Researcher: The target is a Pseudomonas SMI1/KNR4 family protein: MQLPDAYVQMLNSADGFSLQNGVILYSSSELVERNKTLEVDKYASAYLAIGDDSGGRSIMLPLAGKGVYLVDQGSMDSDEFKRIGMSLTDWITDGCVI

The starting antibody Fv, numbered sequentially along each chain, is: VH: EVQLQQSGPELVKPGASVKISCKTSGYTFTDYFMYWVKQSLGKSLEWIGGNDPETGATTYKQFFKGKATLTVDKSSSTAYMELRSLTSEDSAVYYCARMQFTPDETEVFWGQGTSVTVSS VL: DIVMTQSQKFMSTSVGDRVSVTCKSSQNVKKYLAWYQQKPGQSPKALIYSASKRFSGVPDHFTGSGSGTDFTLTISNVQSADLAEYFCQQYSSLPLTFGGGTKLEIK

Computed backbone of the complex, before any changes:
Amino acid sequence: MQLPDAYVQMLNSADGFSLQNGVILYSSSELVERNKTLEVDKYASAYLAIGDDSGGRSIMLPLAGKGVYLVDQGSMDSDEFKRIGMSLTDWITDGCVI
Amino acid sequence: EVQLQQSGPELVKPGASVKISCKTSGYTFTDYFMYWVKQSLGKSLEWIGGNDPETGATTYKQFFKGKATLTVDKSSSTAYMELRSLTSEDSAVYYCARMQFTPDETEVFWGQGTSVTVSS
Amino acid sequence: DIVMTQSQKFMSTSVGDRVSVTCKSSQNVKKYLAWYQQKPGQSPKALIYSASKRFSGVPDHFTGSGSGTDFTLTISNVQSADLAEYFCQQYSSLPLTFGGGTKLEIK
């Protein structure tokens, strides 16, 4: 599985981190386990779960396109995704607002 | 109106390099990935890779690593693809394409294509 | 890499007919599949995304169906302007991959 270059660049700069607003971005060592546990390849295979809000919602990155999305983990369905950032870089620079 | 205007046809000798341009207009260049696609005569389309104009980051299909180099110039809203060490197998039409497959925005725009012919 | 297979390379039909172009993926791509039309001498034109949704401006005689591994583009009431090659493309994983194409000839 190829990862988006923007996400790979982020992992090289900071391999996972957490913020005071409850946002967690997964490290490279956590990424595979979290996506397997959430069954992302089964329900939303065109996306990657890169983090969560510490409140049952996942932060999703598309494989083909720019954007950062939020979804309730109970309904891991791309039709329910809400855009929270224009790009990964912009979203991080803006303070990972959810 | 979104437009992707590619540079003109190239007729070149084996071993040479070419650099294809894809000048964009009608949208914010850095908001979308730019992809490149190869179409050989009588063959399917092949995804070469993509470039994020915001960061300069690139993704390549493994086969095209070392063959293609993708770059951008933000100031001119232009994406480039350089093909090196050309052989007859590189003869094809090459497209730039802005592809966005996201829940809130699904759009695909293609350049007109650039023909590259490699002949001795 | 996910291999996209269009087993029919050529299809011949008549104006007014219904034709179905098939596409199979080597792995489950769910509904993350697009269809393109390419007329002779032109760049591809996007027809269908999410397996069944038409892009803006695409005539309703183009219908996409299927999910998982088996997909169909149906062209009803074929017109002479539908002379083209048709490609499927998955966007479920990188690298993005295309089917080999199906050339539709109009008698």
């Amino acid at each position: 599985m190829q990862l988006p270059d923007a996400y790979v660049q982020m992992l090289n700069s900071a391999d996972g981190f957490s913020l005071q607003n409850g946002v967690i971005l997964y490290s490279s060592s956590e990424l595979v386990e979290r996506n397997k546990t959430l069954e992302v390849d089964k329900y939303a295979s065109a996306y990657l779960a890169i983090g969560d809000d510490s409140g049952g919602r996942s932060i999703m990155l598309p494989l083909a396109g720019k954007g950062v999305y939020l979804v309730d983990q109970g309904s891991m369905d791309s039709d329910e995704f809400k855009r929270i950032g224009m790009s990964l870089t912009d979203w991080i620079t803006d303070g990972c607002v959810i | 109106e979104v437009q992707l205007q590619q540079s003109g046809p190239e007729l070149v000798k084996p071993g040479a390099s070419v650099k294809i341009s894809c000048k964009t207009s009608g949208y914010t260049f850095t908001d979308y990935f730019m992809y490149w696609v190869k179409q050989s005569l009588g063959k399917s389309l092949e995804w070469i890779g993509g470039n994020d104009p915001e960061t300069g980051a690139t993704t390549y299909k493994q086969f095209f690593k070392g063959k293609a180099t993708l770059t951008v110039d933000k100031s001119s809203s232009t994406a480039y693809m350089e093909l090196r060490s050309l052989t007859s197998e590189d003869s094809a039409v090459y497209y730039c394409a802005r592809m966005q497959f996201t829940p809130d925005e699904t759009e695909v725009f293609w350049g007109q294509g650039t023909s590259v012919t490699v002949s001795s | 890499d996910i291999v996209m297979t269009q087993s029919q390379k050529f299809m011949s039909t008549s104006v007014g007919d219904r034709v179905s172009v098939t596409c199979k993926s080597s792995q489950n791509v769910k509904k993350y599949l697009a269809w393109y039309q390419q007329k002779p001498g032109q760049s591809p034109k996007a027809l269908i995304y999410s397996a069944s949704k038409r892009f803006s401006g695409v005539p309703d005689h183009f219908t996409g169906s299927g999910s998982g591994t088996d997909f169909t583009l149906t062209i009803s009431n074929v017109q002479s302007a539908d002379l083209a090659e048709y490609f499927c493309q998955q966007y479920s994983s990188l690298p993005l991959t295309f089917g080999g194409g199906t050339k539709l000839e109009i008698k």

Modeller: All structures and binding outcomes here are computed, not measured.

Researcher: With heavy-chain Tyr35 to Leu, Gln100 to Asn and Phe101 to Ala, is the first candidate predicted to bind more tightly than the starting design?

Modeller: No, more weakly. These residues hydrogen-bond to the target backbone at Gly65, Lys66 and Ala64, respectively. With smaller replacements those bonds disappear and the binder shifts, suggesting this loop needs a close fit.

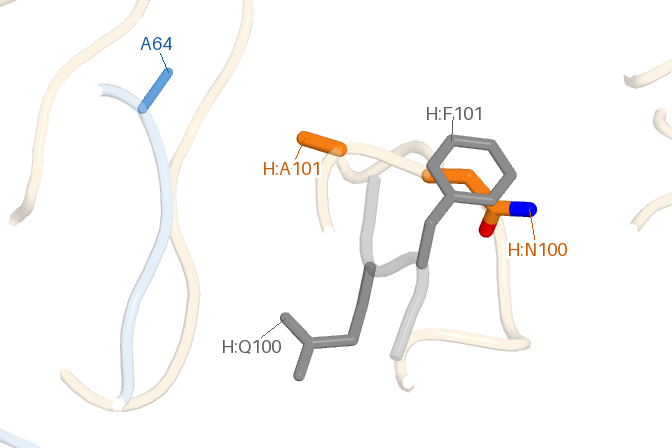
Heavy-chain Gln100 to Asn and Phe101 to Ala near target Ala64, with the old binder overlaid on the new pose, old side chains gray, new ones orange and target residues blue. Throughout, dashed lines are the polar contacts of just the one model drawn; the discussion ignores those that don't recur across predictions.

Researcher: Does heavy-chain Asp52 to Leu hurt or help?

Modeller: It hurts predicted binding badly. Asp52, in CDR-H2, forms a salt bridge with target Lys66. Leucine cannot balance that charge, which may explain why no reliable complex emerges.

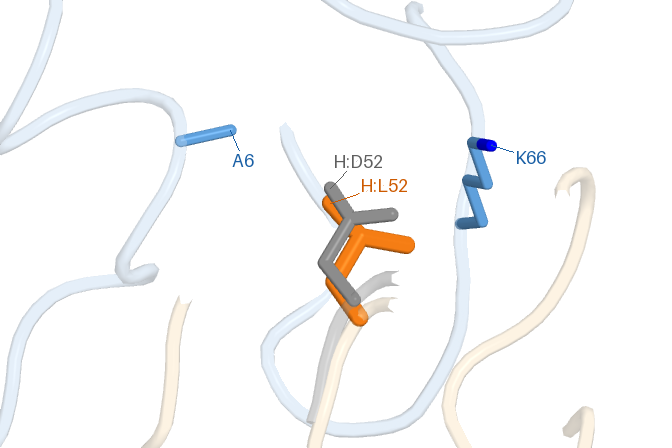
Heavy-chain Asp52 to Leu beside target Ala6 and Lys66.

Researcher: Do heavy-chain Asp31 to Ser and Thr59 to Tyr, with light-chain Leu94 to Phe, do anything to binding?

Modeller: Not really, the prediction is neutral. Tyr59 trades threonine's hydrogen bonds to target Asp5 for packing against Gln2 and Asp5, while Phe94 adds contact with target Leu63. Position 31 stays peripheral. Gains and losses may cancel.

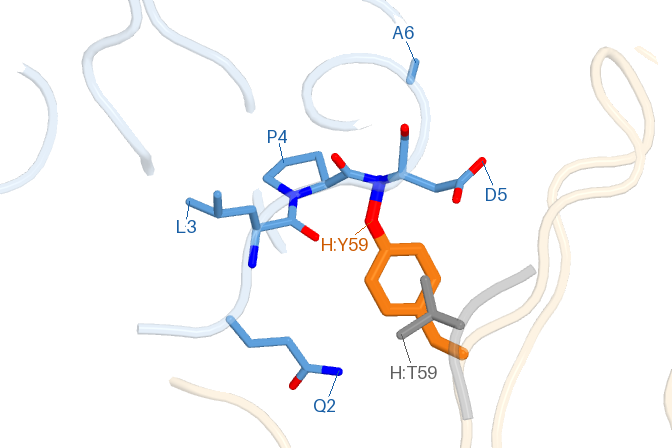
Heavy-chain Thr59 to Tyr beside target Gln2 through Ala6.

Researcher: Does heavy-chain Glu105 to Tyr, with light-chain Ser93 to Tyr and Pro95 to Ile, bind more tightly?

Modeller: No, modelled binding is weaker. Glu105, in CDR-H3, pairs with target Arg83, whereas tyrosine finds no lasting partner. The light-chain positions only graze the target before and after, so the lost salt bridge is a plausible cause.

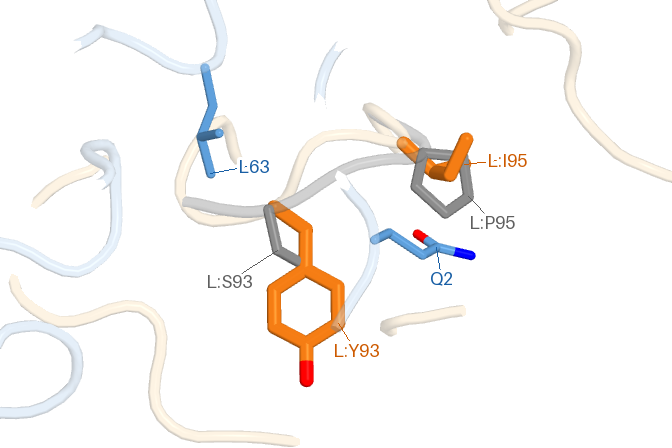
Light-chain Ser93 to Tyr and Pro95 to Ile near target Gln2 and Leu63.

Researcher: Do heavy-chain Asp52 to Lys and Glu54 to Gly hurt or help?

Modeller: They hurt severely in the prediction, leaving the binder's placement uncertain. Both acids pair with target Lys66, and Glu54 also hydrogen-bonds to target Ser87. Removing them and adding a positive charge probably turns attraction into repulsion.

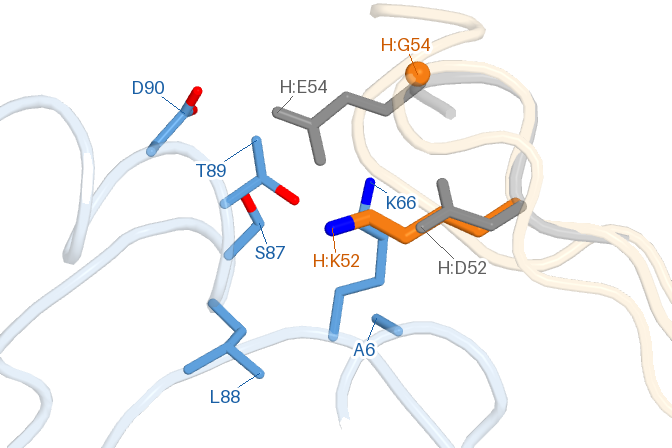
Heavy-chain Asp52 to Lys and Glu54 to Gly, overlaid on the earlier pose near target Lys66 and Ser87.

Researcher: Do heavy-chain Glu54 to Asp, Thr55 to Phe and Asp104 to Asn affect binding at all?

Modeller: Yes, they greatly weaken predicted binding. Asp54 still pairs with target Lys66 but loses Ser87, and Phe55 settles against target Ala6, Gln9 and Thr89. Neutral Asn104 gives up aspartate's salt bridge to target Arg83 and hydrogen bond to Tyr69. The added packing apparently cannot compensate.

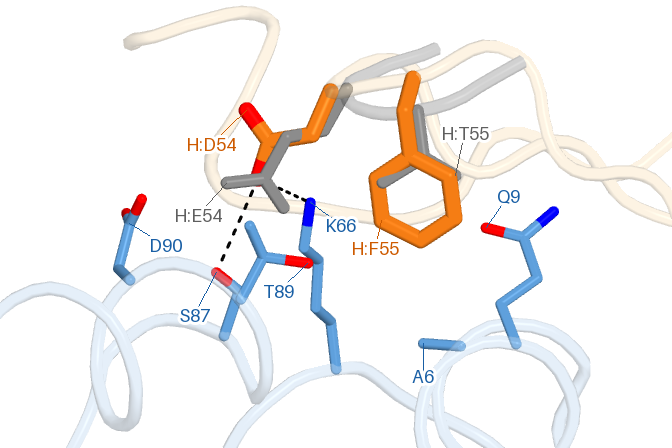
Heavy-chain Glu54 to Asp and Thr55 to Phe near target Gln9, Lys66 and Thr89.

Researcher: Do heavy-chain Phe33 to Leu and Phe101 to Asp give tighter binding?

Modeller: No, the computed binding is far weaker, without a dependable structure. The original phenylalanines cover target Ala64, Gly65 and Lys66. A charge beside nonpolar Ala64 could be costly, but the substitutions cannot be separated.

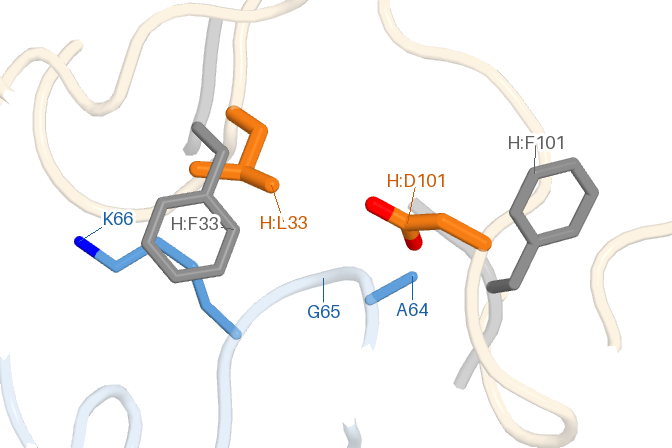
Heavy-chain Phe33 to Leu and Phe101 to Asp beside target Ala64, Gly65 and Lys66.

Researcher: Does heavy-chain Asp31 to Gln, with light-chain Ser92 to Phe, hurt or help?

Modeller: It is predicted to hurt. Gln31 remains marginal. Phe92 replaces serine's hydrogen bond to target Ser45 with packing and a backbone bond to Ala46. Elsewhere, heavy-chain bonds to target Gln2 and Asp5 are lost, so the bulk may disturb the overall fit.

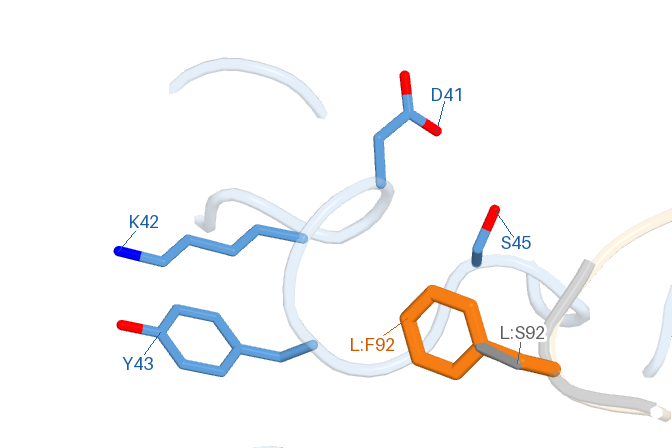
Light-chain Ser92 to Phe near target Tyr43 and Ser45, with the old binder overlaid on the new pose.

Researcher: Does heavy-chain Phe33 to Gln, with light-chain Ser92 to Leu, do anything?

Modeller: Yes, it weakens modelled binding. Gln33 keeps contact with target Gly65 but loses Lys66, and Leu92 cannot supply serine's hydrogen bond to target Ser45. Both large hydrophobic replacements at light-chain 92 accompany a decline, though neither appears alone.

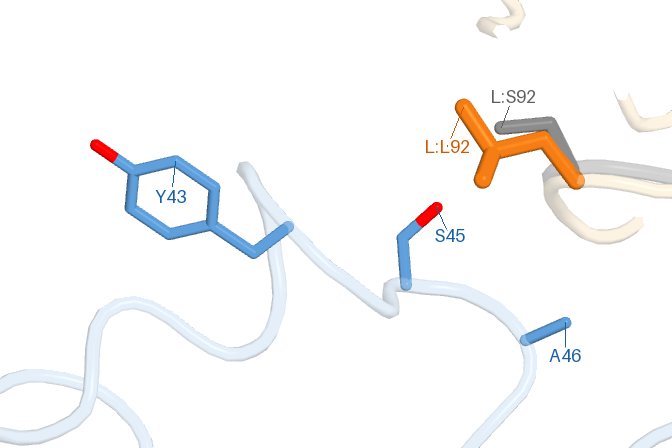
Light-chain Ser92 to Leu near target Tyr43, Ser45 and Ala46.

Researcher: Does the heavy-chain Thr59 to Arg variant bind more tightly?

Modeller: Yes, it is predicted to, and it replaces the starting design as the current lead. Threonine hydrogen-bonds to target Asp5, whereas arginine forms a salt bridge with it and reaches the backbone of target Leu3. Length and complementary charge likely outweigh the contacts lost elsewhere.

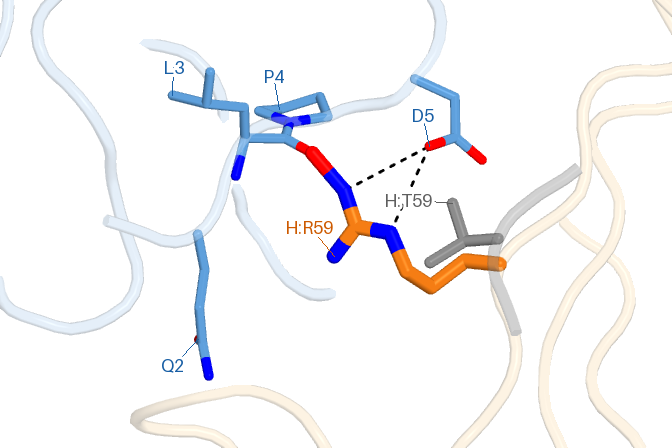
Heavy-chain Thr59 to Arg beside target Gln2 through Asp5.

Researcher: On the current lead, does heavy-chain Thr58 to Lys, with light-chain Lys30 to Met and Tyr32 to His, hurt or help?

Modeller: It hurts predicted binding. Tyr32, in CDR-L1, spans target Ala44 to Ala46 and hydrogen-bonds to Ser78, while the smaller histidine retains only Ala46. Met30 trades a bond to target Asp41's backbone for nearby packing, and position 58 hardly engages either way. Losing tyrosine's broad contact probably matters.

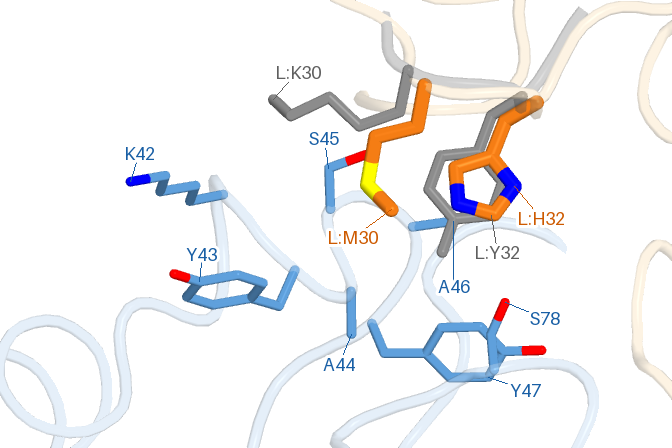
Light-chain Lys30 to Met and Tyr32 to His near target Lys42 through Tyr47 and Ser78.

Researcher: Does heavy-chain Asp104 to Val, with light-chain Tyr91 to Phe, change binding at all?

Modeller: Yes, predicted binding falls sharply, and the complex cannot be placed reliably. Valine cannot reproduce aspartate's polar bonds to target Tyr69 and Arg83. Tyr91 only brushes the target in the current lead, making position 104 the likelier cause.

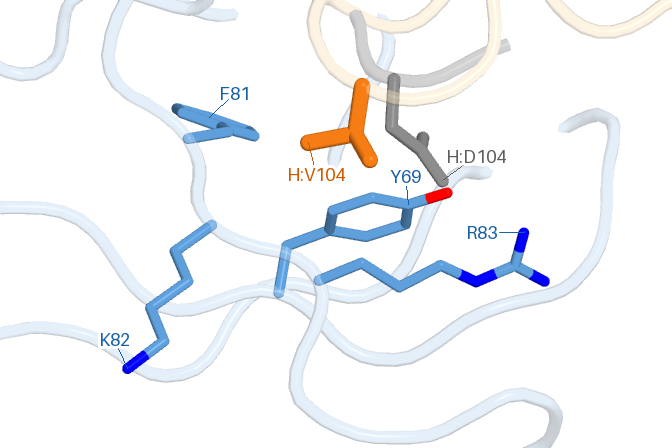
Heavy-chain Asp104 to Val near target Tyr69, Phe81 and Arg83.

Researcher: Does heavy-chain Asp104 to Ile bind more tightly?

Modeller: No, it is modelled as far weaker, again with no trustworthy structure. This substitution isolates the position. Together with the asparagine and valine candidates, it suggests that negative charge matters beside target Arg83.

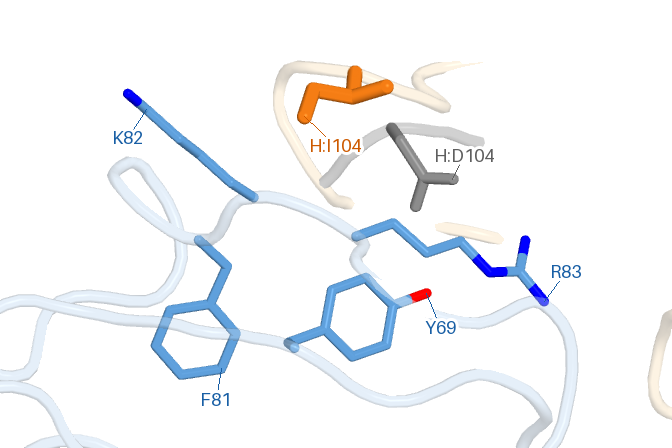
Heavy-chain Asp104 to Ile near target Tyr69, Phe81 and Arg83.

Researcher: Do heavy-chain Asp31 to Glu and Asp52 to Arg hurt or help?

Modeller: They hurt predicted binding greatly, leaving the arrangement unresolved. Asp31 is peripheral, but arginine puts a like charge where Asp52 pairs with target Lys66. Leucine, lysine and arginine all lack that acid, a likely common explanation.

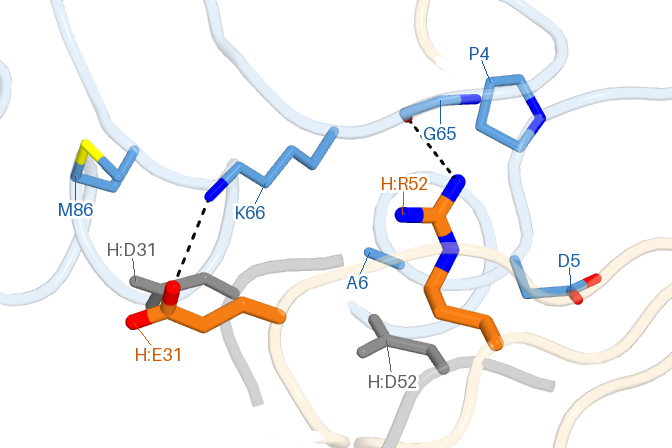
Heavy-chain Asp31 to Glu and Asp52 to Arg near target Lys66 and Met86.

Researcher: Does heavy-chain Tyr32 to Glu do anything to binding?

Modeller: Yes, it weakens computed binding. Both residues merely skim target Lys66, so direct contacts don't explain it. CDR-H3 loses some packing against target Ala64 and Tyr69, hinting that tyrosine supports that loop.

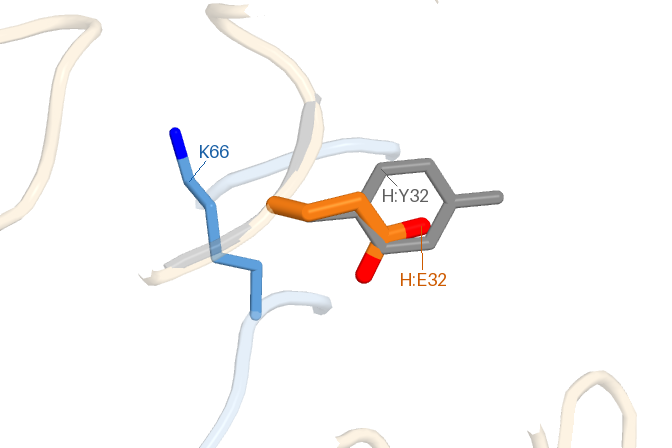
Heavy-chain Tyr32 to Glu near target Lys66.

Researcher: With heavy-chain Phe33 to Thr and Glu105 to Asp, does the candidate bind more tightly than the current lead?

Modeller: Yes, in the prediction, and both substitutions carry forward. Asp105 preserves the salt bridge to target Arg83, while Thr33 largely withdraws from target Gly65 and Lys66. Heavy-chain Asp52 now nestles against Lys66 and Thr102 against target Tyr47, but Phe101 loses target Ala64. These mixed changes don't clearly explain the gain.

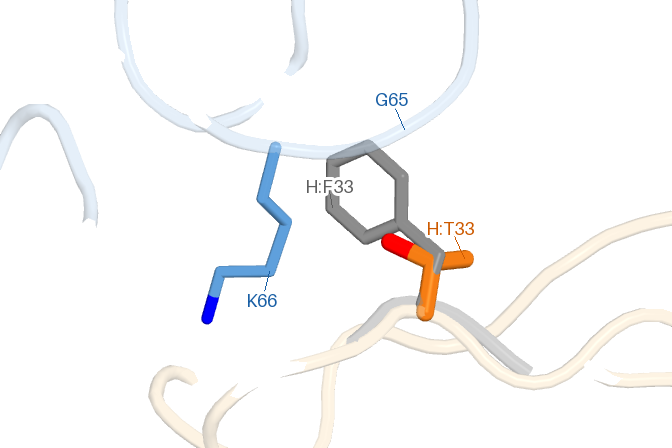
Heavy-chain Phe33 to Thr beside target Gly65 and Lys66.

Researcher: Does heavy-chain Asp31 to Phe, with light-chain Val29 to Arg and Lys30 to Gly, hurt or help?

Modeller: It helps predicted binding, giving a new current lead. Where valine has no stable contact, Arg29 forms a salt bridge with target Asp41 and hydrogen bonds with Ser45. Gly30 surrenders lysine's contacts with target Asp41 and Lys42, perhaps making room. Phe31, like aspartate, rests against target Met86, a natural hydrophobic partner. The credit belongs to the combination.

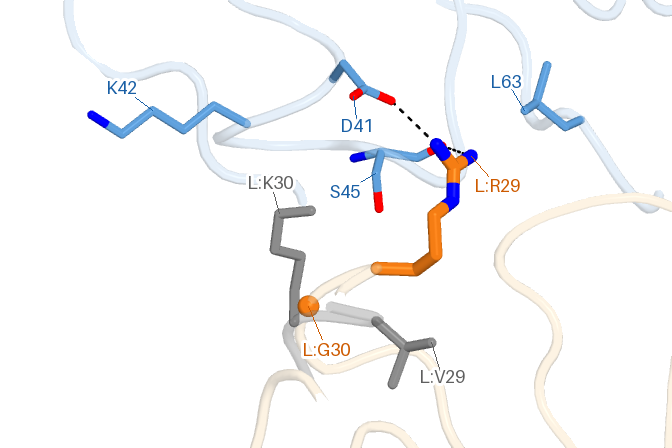
Light-chain Val29 to Arg and Lys30 to Gly near target Asp41, Lys42 and Ser45.

Researcher: Do heavy-chain Tyr35 to Asn and Val108 to Ile do anything to binding?

Modeller: Yes, they weaken it in the prediction. Asparagine loses tyrosine's hydrogen bond to the backbone of target Gly65, probably because it is too short. Neither residue at 108 engages the target.

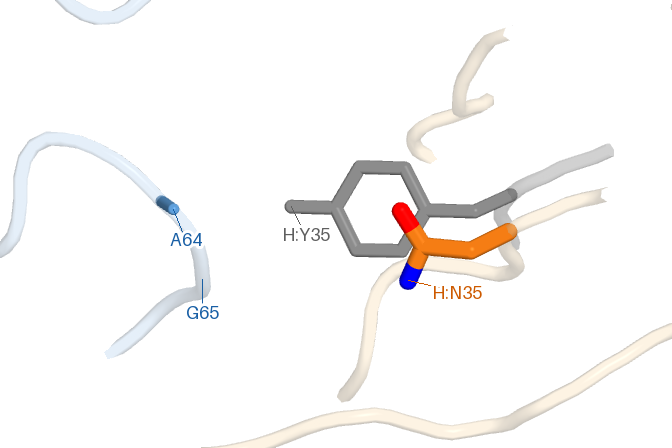
Heavy-chain Tyr35 to Asn near target Ala64 and Gly65.

Researcher: Which design is best overall?

Modeller: The current lead, predicted to bind far better than the start. It carries heavy-chain Asp31 to Phe, Phe33 to Thr, Thr59 to Arg and Glu105 to Asp, plus light-chain Val29 to Arg and Lys30 to Gly: VH: EVQLQQSGPELVKPGASVKISCKTSGYTFTFYTMYWVKQSLGKSLEWIGGNDPETGATRYKQFFKGKATLTVDKSSSTAYMELRSLTSEDSAVYYCARMQFTPDDTEVFWGQGTSVTVSS VL: DIVMTQSQKFMSTSVGDRVSVTCKSSQNRGKYLAWYQQKPGQSPKALIYSASKRFSGVPDHFTGSGSGTDFTLTISNVQSADLAEYFCQQYSSLPLTFGGGTKLEIK

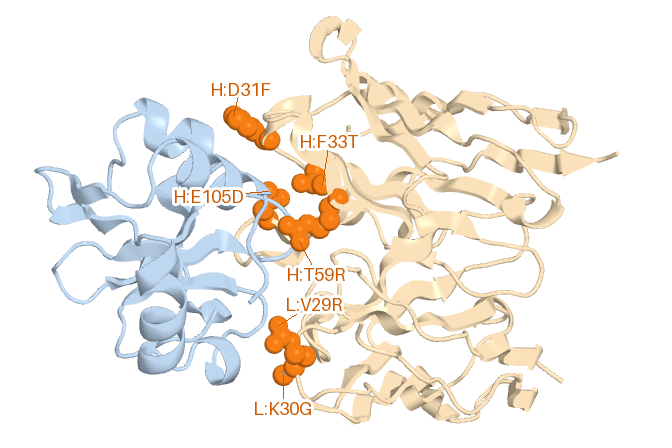
The final complex, with the target pale blue, the binder pale orange and substituted side chains as orange spheres.

Researcher: What does this target want from a binder?

Modeller: The predictions favor matched charges. Heavy-chain acids at 52 and 54 meet target Lys66, and one at 105 meets target Arg83. Heavy-chain Asp104 also looks worth keeping, although its direct contacts fade in the final model. Arginines at heavy-chain 59 and light-chain 29 suit target Asp5 and Asp41, while light-chain Lys31 and Lys53 face the acidic patch at target Asp77 and Asp79.

They also favor tyrosines at heavy-chain 35 and light-chain 32, which reach target Gly65 and Ser78, and the less directly involved heavy-chain Tyr32. They argue against neutralizing or reversing the acids facing target Lys66 and Arg83, replacing those tyrosines with smaller residues and, more tentatively, adding hydrophobic bulk at light-chain 92.